Interviewer: The target is 7,8-dihydroneopterin aldolase from Moraxellaceae: MDKVLIEGLRVNAVIGVFDWERQIEQPILIDIVMLVDTRAAAVSDDLNDAVNYALASEQITELTQSLQPQLLETLADRLAEMLLNNYPTVESVQVRVKKPLAVKSAQAVGIEIIRERHALLARSGK

The starting design is an 84-residue minibinder: NREEREELREEPLEEREWEYKNFFLEVFEELEEEEGGNEKIEEIEEELKRARNYEELIELLYDIEDILSAEEYRLFRELLRRLR

Modelled complex:
């Protein structure tokens, strides 16, 4: 399965459990891998047959800024759900979200999740 | 990425970021007055004044929990709400 990538997307957002974190925006780094068949787009050369990664990046930025979550886990799960819902041809999404400033001795700390379409459909069918 | 991190550290403060810096300066100035000249709080205040970019401000804020005692942190939290 082919991959559509968004790497190093920088979003300033309110995120975290600390009282001071609720008061200001901080940089978050987001990496996305979407598993999708790109053959139709390659044949047609039509954007309507492709995953629009520029639009996806805007949608990720907007959700991250409006959600203002406490946990990185919450943000990642909601981003994966949004991408699967908005891009029906995508079978699986990997979401990595990182705080680059939270631990001075680390380049970043964060989480990475994988969500698959068939698991999403099973949850909604209940 | 290393270049993206360096750019973040070198970005000048925007108007909103200046407002955040001034807010935390006010919080720590009030905390210092209530604690009666605590050396640790004075050092945090001086580092806030010297912060030249947004990343330095954020990194300092992450250090606060390691620096402040439980009582100082409780007052800090109250001041965050009161001075909003």
């Amino acid at each position: 399965m082919d991959k559509v990538l968004i790497e190093g997307l920088r979003v300033n957002a309110v995120i975290g459990v600390f009282d001071w974190e609720r008061q200001i925006e901080q940089p978050i780094l987001i990496d996305i891998v979407m598993l999708v068949d790109t053959r139709a787009a390659a044949v047609s050369d039509d954007l309507n047959d492709a995953v629009n990664y520029a639009l996806a990046s805007e949608q990720i930025t907007e959700l991250t800024q409006s959600l203002q979550p406490q946990l990185l886990e919450t943000l990642a799960d909601r981003l994966a759900e949004m991408l699967l819902n908005n891009y029906p041809t995508v079978e699986s999404v990997q979401v990595r979200v990182k705080k680059p400033l939270a631990v001075k001795s680390a380049q970043a700390v964060g989480i990475e999740i994988i969500r698959e379409r068939h698991a999403l459909l099973a949850r909604s069918g209940k | 990425n290393r270049e993206e991190r360096e750019e973040l550290r070198e970005e000048p403060l925007e108007e909103r970021e200046w407002e955040y810096k001034n807010f935390f300066l006010e919080v720590f100035e009030e905390l210092e007055e209530e604690e009666g000249g605590n050396e640790k709080i004075e050092e945090i205040e001086e580092e806030l004044k010297r912060a030249r970019n947004y990343e330095e401000l954020i990194e300092l804020l992450y250090d606060i929990e390691d620096i402040l005692s439980a009582e100082e942190y409780r007052l800090f939290r109250e001041l965050l709400r009161r001075l909003r």

Where do they meet?

Designer: The binder's second, fourth and fifth helices face the target's stretch from Phe18 to Gln26 and its loop around Leu101. The structures are computed, as is every verdict on whether binding rises, falls or holds; nothing is measured. Each variant is made from, and compared with, the best design so far, the incumbent.

Interviewer: What does Leu80→Tyr do in the binder's fifth helix?

Designer: It is predicted to be harmful. Leucine rests against the target's Asp19 and Trp20, while tyrosine keeps only Asp19. The larger ring probably fits poorly beside the tryptophan.

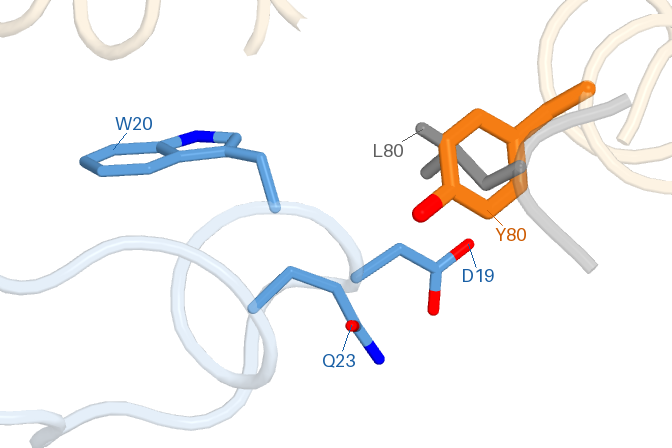
Leu80→Tyr near target Asp19, Trp20 and Gln23, with the old side chain gray, the new one orange and target residues blue. Here and below, any dashes link polar atoms that lie close in one sampled model; the description keeps to bonds found in a majority of the models.

Interviewer: And Glu55→Ala, in the fourth helix?

Designer: Predicted binding is improved, and this becomes the incumbent. Both residues touch the target's Leu101, but alanine puts no charge against that greasy side chain, which may help. The binder's first helix also gains contacts with target Leu29, Pro100 and Gln107.

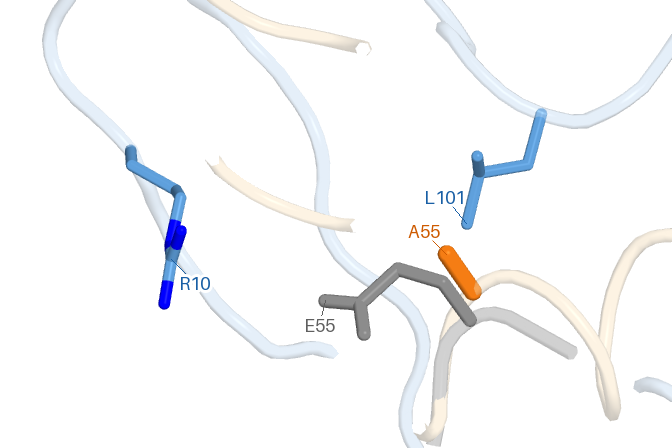
Glu55→Ala with target Arg10 and Leu101.

Interviewer: What about Arg2→Ser with Tyr20→Arg, in the first and second helices?

Designer: Predicted binding is unchanged, so the incumbent stays. Serine nearly loses the target's Gln107. The new arginine keeps the tyrosine's contact with target Ile24 and hydrogen-bonds to the backbone of Gln23. The loss and gain may cancel, or both may be minor.

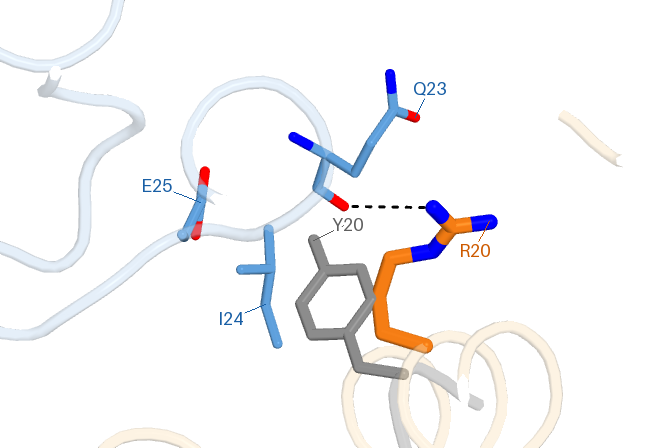
Tyr20→Arg with target Gln23, Ile24 and Glu25.

Interviewer: Phe76→Glu, in the fifth helix?

Designer: A large predicted loss. Phenylalanine lies against the target's Trp20, whereas glutamate finds no lasting partner, and binder Leu80 loses that tryptophan too. A charge seems ill suited to this hydrophobic cluster.

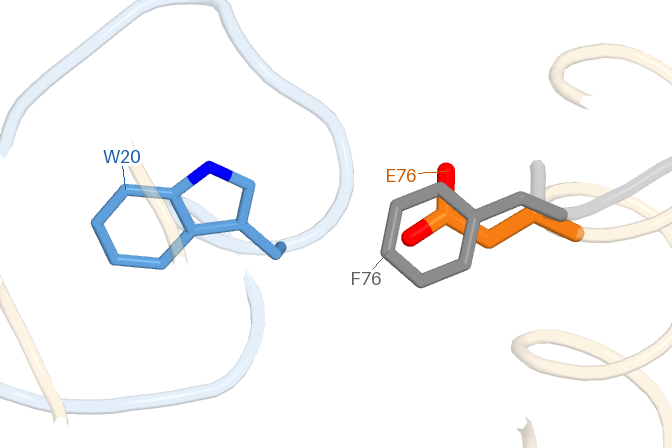
Phe76→Glu with target Trp20.

Interviewer: How does Leu8→Ser fare alongside Arg84→Gln?

Designer: The variant ranks worse. In the first helix, Leu8 nestles among target Arg10, Pro27, Pro100 and Leu101, and serine holds none of them. At the binder's tip, glutamine keeps the hydrogen bond to target Gln23 but loses the packing. I suspect the missing leucine, though the changes aren't separated.

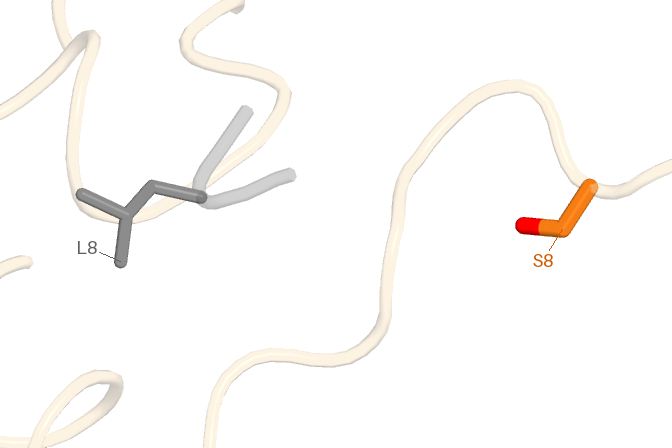
Leu8→Ser, with the old binder laid onto the new pose and no target residue near enough to draw.

Interviewer: Tyr54→Ser, in the fourth helix, with Leu80→Trp?

Designer: Predicted binding is reduced. Serine gives up the tyrosine's hydrogen bond to the target's Glu25 backbone and its contact with Pro27. Tryptophan leaves target Asp19 and Trp20 for Gln23. Either could matter, but both large rings tried at position 80 lose the target's Trp20.

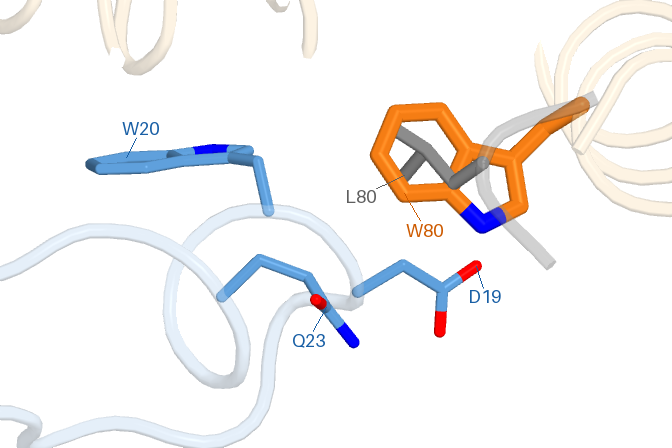
Leu80→Trp with target Asp19, Trp20 and Gln23.

Interviewer: What happens with Phe23→Pro, in the second helix?

Designer: The variant is far less likely to bind, by the model. The phenylalanine's contact with target Gln23 disappears, as do binder Arg16's salt bridge to Glu25 and binder Tyr20's contact with Ile24. Proline lacks the backbone hydrogen a helix needs, so it may disturb the whole segment.

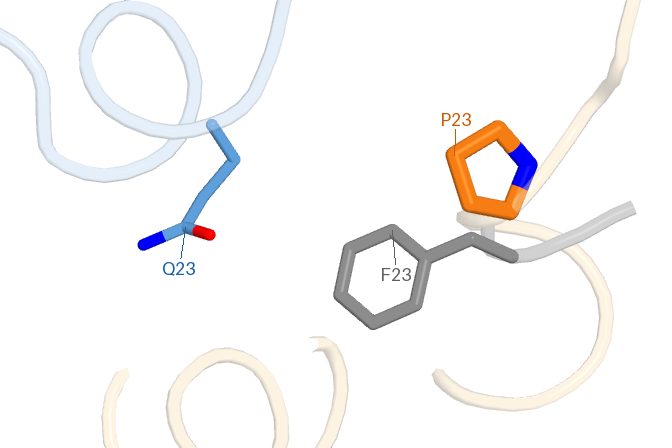
Phe23→Pro with target Gln23.

Interviewer: And Tyr62→Glu, in the fourth helix?

Designer: It ranks far worse. Tyrosine packs among the target's Phe18, Trp20, Glu21, Gln26, Leu101 and Ala102, and hydrogen-bonds to Glu21, Gln26 and Lys99. With glutamate, the model cannot place the binder with confidence, so the new contacts are unknown. Losing the ring and bringing a negative charge toward Glu21 are plausible causes.

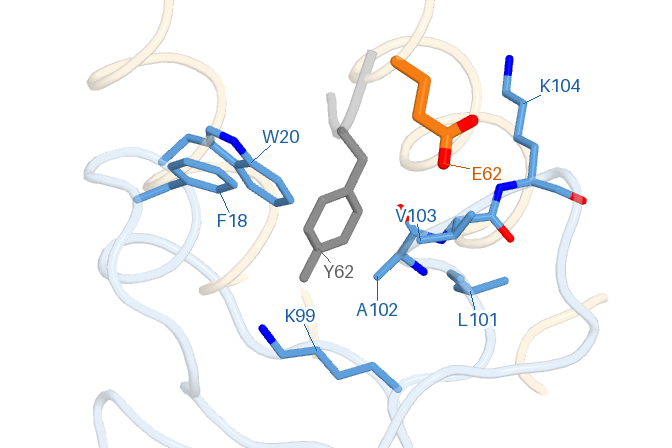
Tyr62→Glu laid onto the earlier design's pose, with target residues including Phe18, Trp20, Lys99 and Leu101.

Interviewer: Ile58→Val, a turn back along that helix?

Designer: It is predicted to be harmless, though the incumbent stays. Isoleucine reaches target Trp20, Ile24 and Leu101, and the shorter valine only Leu101. A smaller hydrophobic residue apparently suffices here.

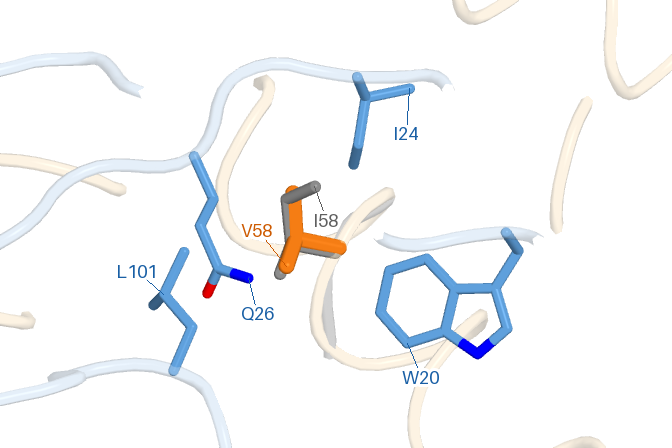
Ile58→Val with target Trp20, Ile24, Gln26 and Leu101.

Interviewer: What about Arg5→Tyr with Leu61→Lys, in the first and fourth helices?

Designer: Predicted binding is sharply reduced. Arginine hydrogen-bonds to the target backbone at Pro100, Val103 and Ala106. Tyrosine trades those for a bond to target Lys98 and packing around Leu29 and Gln107, and the binder shifts. Lysine still touches target Trp20, as leucine did, but brings a charge into a hydrophobic spot. Either change could be responsible.

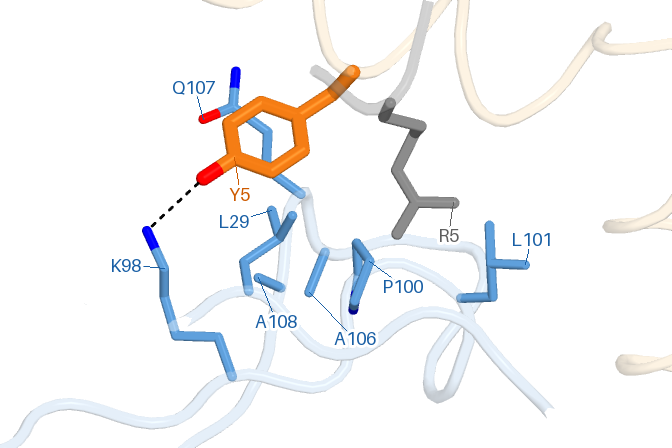
Arg5→Tyr with target residues including Leu29, Lys98, Pro100 and Gln107.

Interviewer: Leu8→Ala together with Phe24→Val?

Designer: The pair is predicted to be very harmful. Alanine keeps target Pro27 and Leu101 but loses Arg10 and Pro100. In the second helix, valine lets go of target Trp20 and Ile24, which phenylalanine covered. Hydrophobic packing thins in separate places, and the cost could come from either.

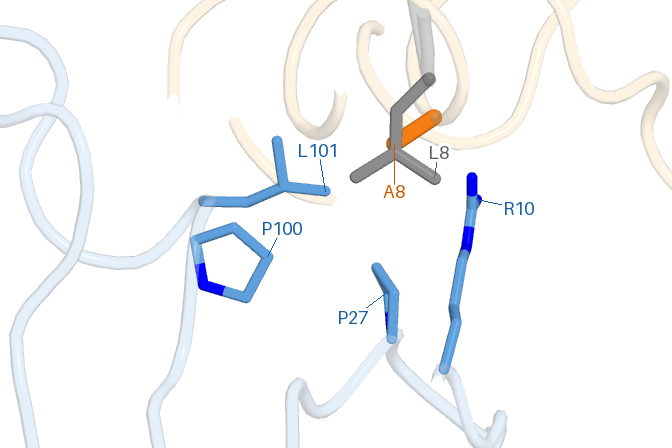
Leu8→Ala with target Arg10, Pro27, Pro100 and Leu101.

Interviewer: Ala55→Val, with Tyr73→Phe in the fifth helix?

Designer: A predicted loss. Valine touches the target's Leu101 just as alanine does, though binder Glu59 loses its contact there. Tyr73 only grazes target Phe18 and Trp20, and phenylalanine holds neither. Valine's poorer fit in helices might contribute, but the contacts leave the result largely unexplained.

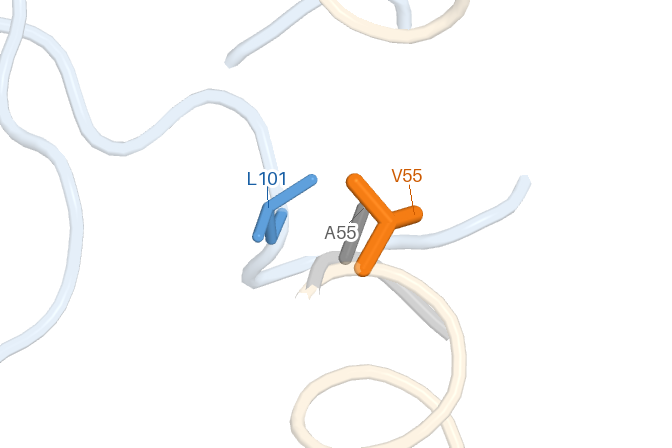
Ala55→Val with target Leu101.

Interviewer: How about Tyr62→Arg with Tyr73→Trp?

Designer: That ranks far worse. Arginine touches target Trp20 and Ala102 and bonds to the backbone of Leu101 and Ala102, but the tyrosine's bonds to Glu21, Gln26 and Lys99 are gone. The new tryptophan makes no lasting contact. Position 62 is the likelier cause, given the glutamate result, though this pair cannot prove it.

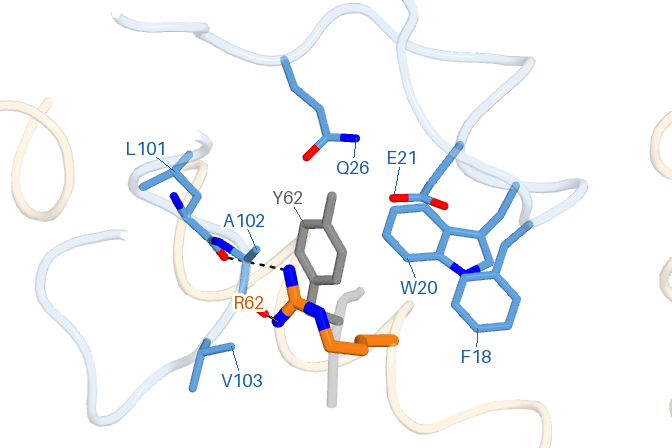
Tyr62→Arg with target residues including Trp20, Glu21, Gln26, Leu101 and Ala102.

Interviewer: And Phe76→Tyr?

Designer: Predicted binding is unchanged, and the incumbent stays. Tyrosine only brushes the target's Trp20, while binder Glu65 picks up a contact with it. Set beside the glutamate variant, this suggests that an uncharged ring at 76 matters more than close contact with the tryptophan.

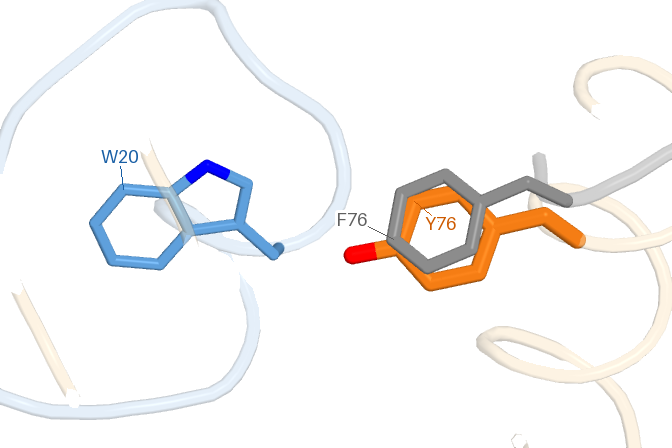
Phe76→Tyr with target Trp20.

Interviewer: What does Tyr62→Gly do?

Designer: It brings a large predicted loss. Of the tyrosine's whole network, only a faint touch on target Trp20 remains. Glycine can loosen a helix, but since glutamate also fares badly, the missing tyrosine side chain is the simplest common explanation.

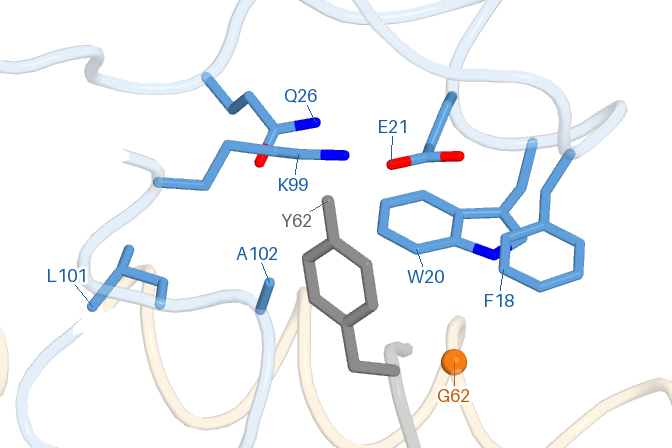
Tyr62→Gly with target residues including Phe18, Trp20, Glu21, Gln26 and Lys99.

Interviewer: Glu11→Ile, in a binder loop, with Leu61→Gly?

Designer: This variant is less likely to bind, by the model. Isoleucine cannot form the glutamate's salt bridge to target Arg10. Glycine makes a backbone hydrogen bond to target Trp20 but has no side chain to pack against it as leucine did. Both losses may count.

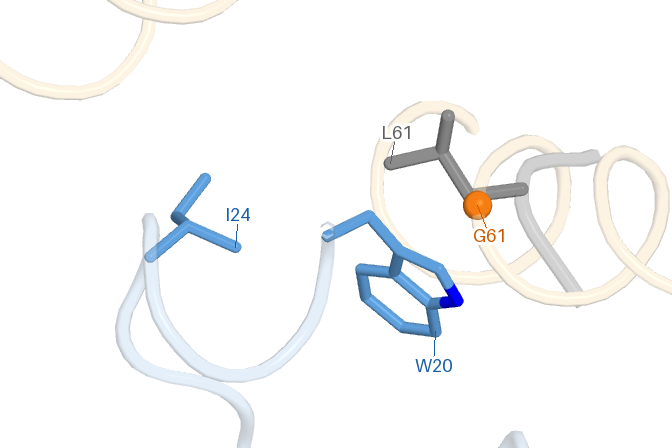
Leu61→Gly with target Trp20 and Ile24.

Interviewer: Arg5→Lys, with Arg77→Asp in the fifth helix?

Designer: A predicted gain, and the variant becomes the incumbent. Lysine keeps the arginine's bonds to the target backbone at Pro100, Val103 and Ala106, adds one at Lys104, and touches Gln107. Its compact charged tip may suit that loop's carbonyl oxygens. Aspartate replaces a salt bridge to target Asp19 with a nearby like charge, which ought to be unfavorable. Lysine is therefore the more plausible helper, but neither change is tested alone.

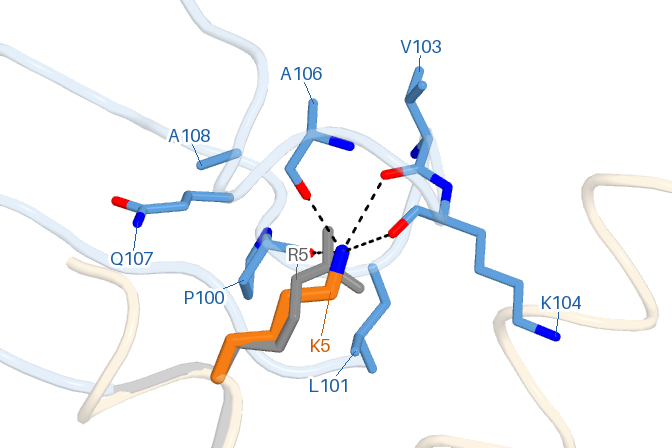
Arg5→Lys with target residues including Pro100, Val103, Lys104, Ala106 and Gln107.

Interviewer: Which design comes out best overall?

Designer: That one, carrying Glu55→Ala, Arg5→Lys and Arg77→Asp. It ranks far better than the start, and its predicted interface is confident. Its sequence is: NREEKEELREEPLEEREWEYKNFFLEVFEELEEEEGGNEKIEEIEEELKRARNYAELIELLYDIEDILSAEEYRLFDELLRRLR

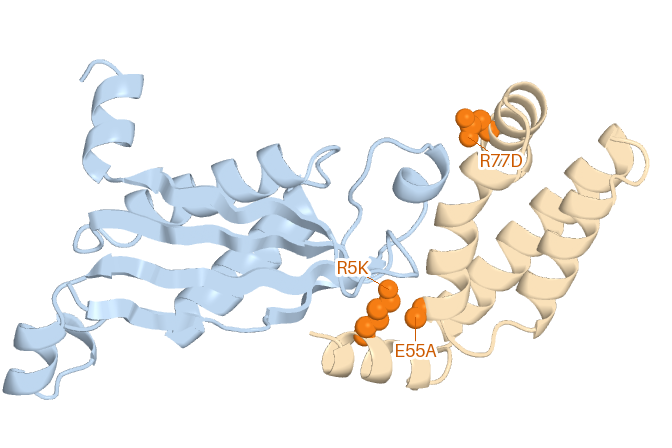
The final complex, with the target pale blue, the binder pale orange and the side chains that differ from the start as orange spheres.

Interviewer: So what does this target want from a binder?

Designer: The predictions favor tyrosine at binder position 62, combining ring packing with hydrogen bonds to the target's Glu21, Gln26 and Lys99. They favor hydrophobic cover for target Trp20, with leucine at binder position 80 and phenylalanine or tyrosine at 76. Paired changes suggest also keeping binder Phe24 and Leu61 there.

Beside the target's Leu101, they favor alanine over glutamate at binder position 55, and accept isoleucine or valine at 58. On evidence from paired changes, they also favor binder Lys5 for bonding to that loop's backbone, Leu8 for packing against it, Glu11 opposite target Arg10, and Tyr54 against the target's Glu25 backbone.

By the same predictions, avoid replacing binder Tyr62, putting glutamate at 76 or large rings at 80, and placing proline in the second helix at 23.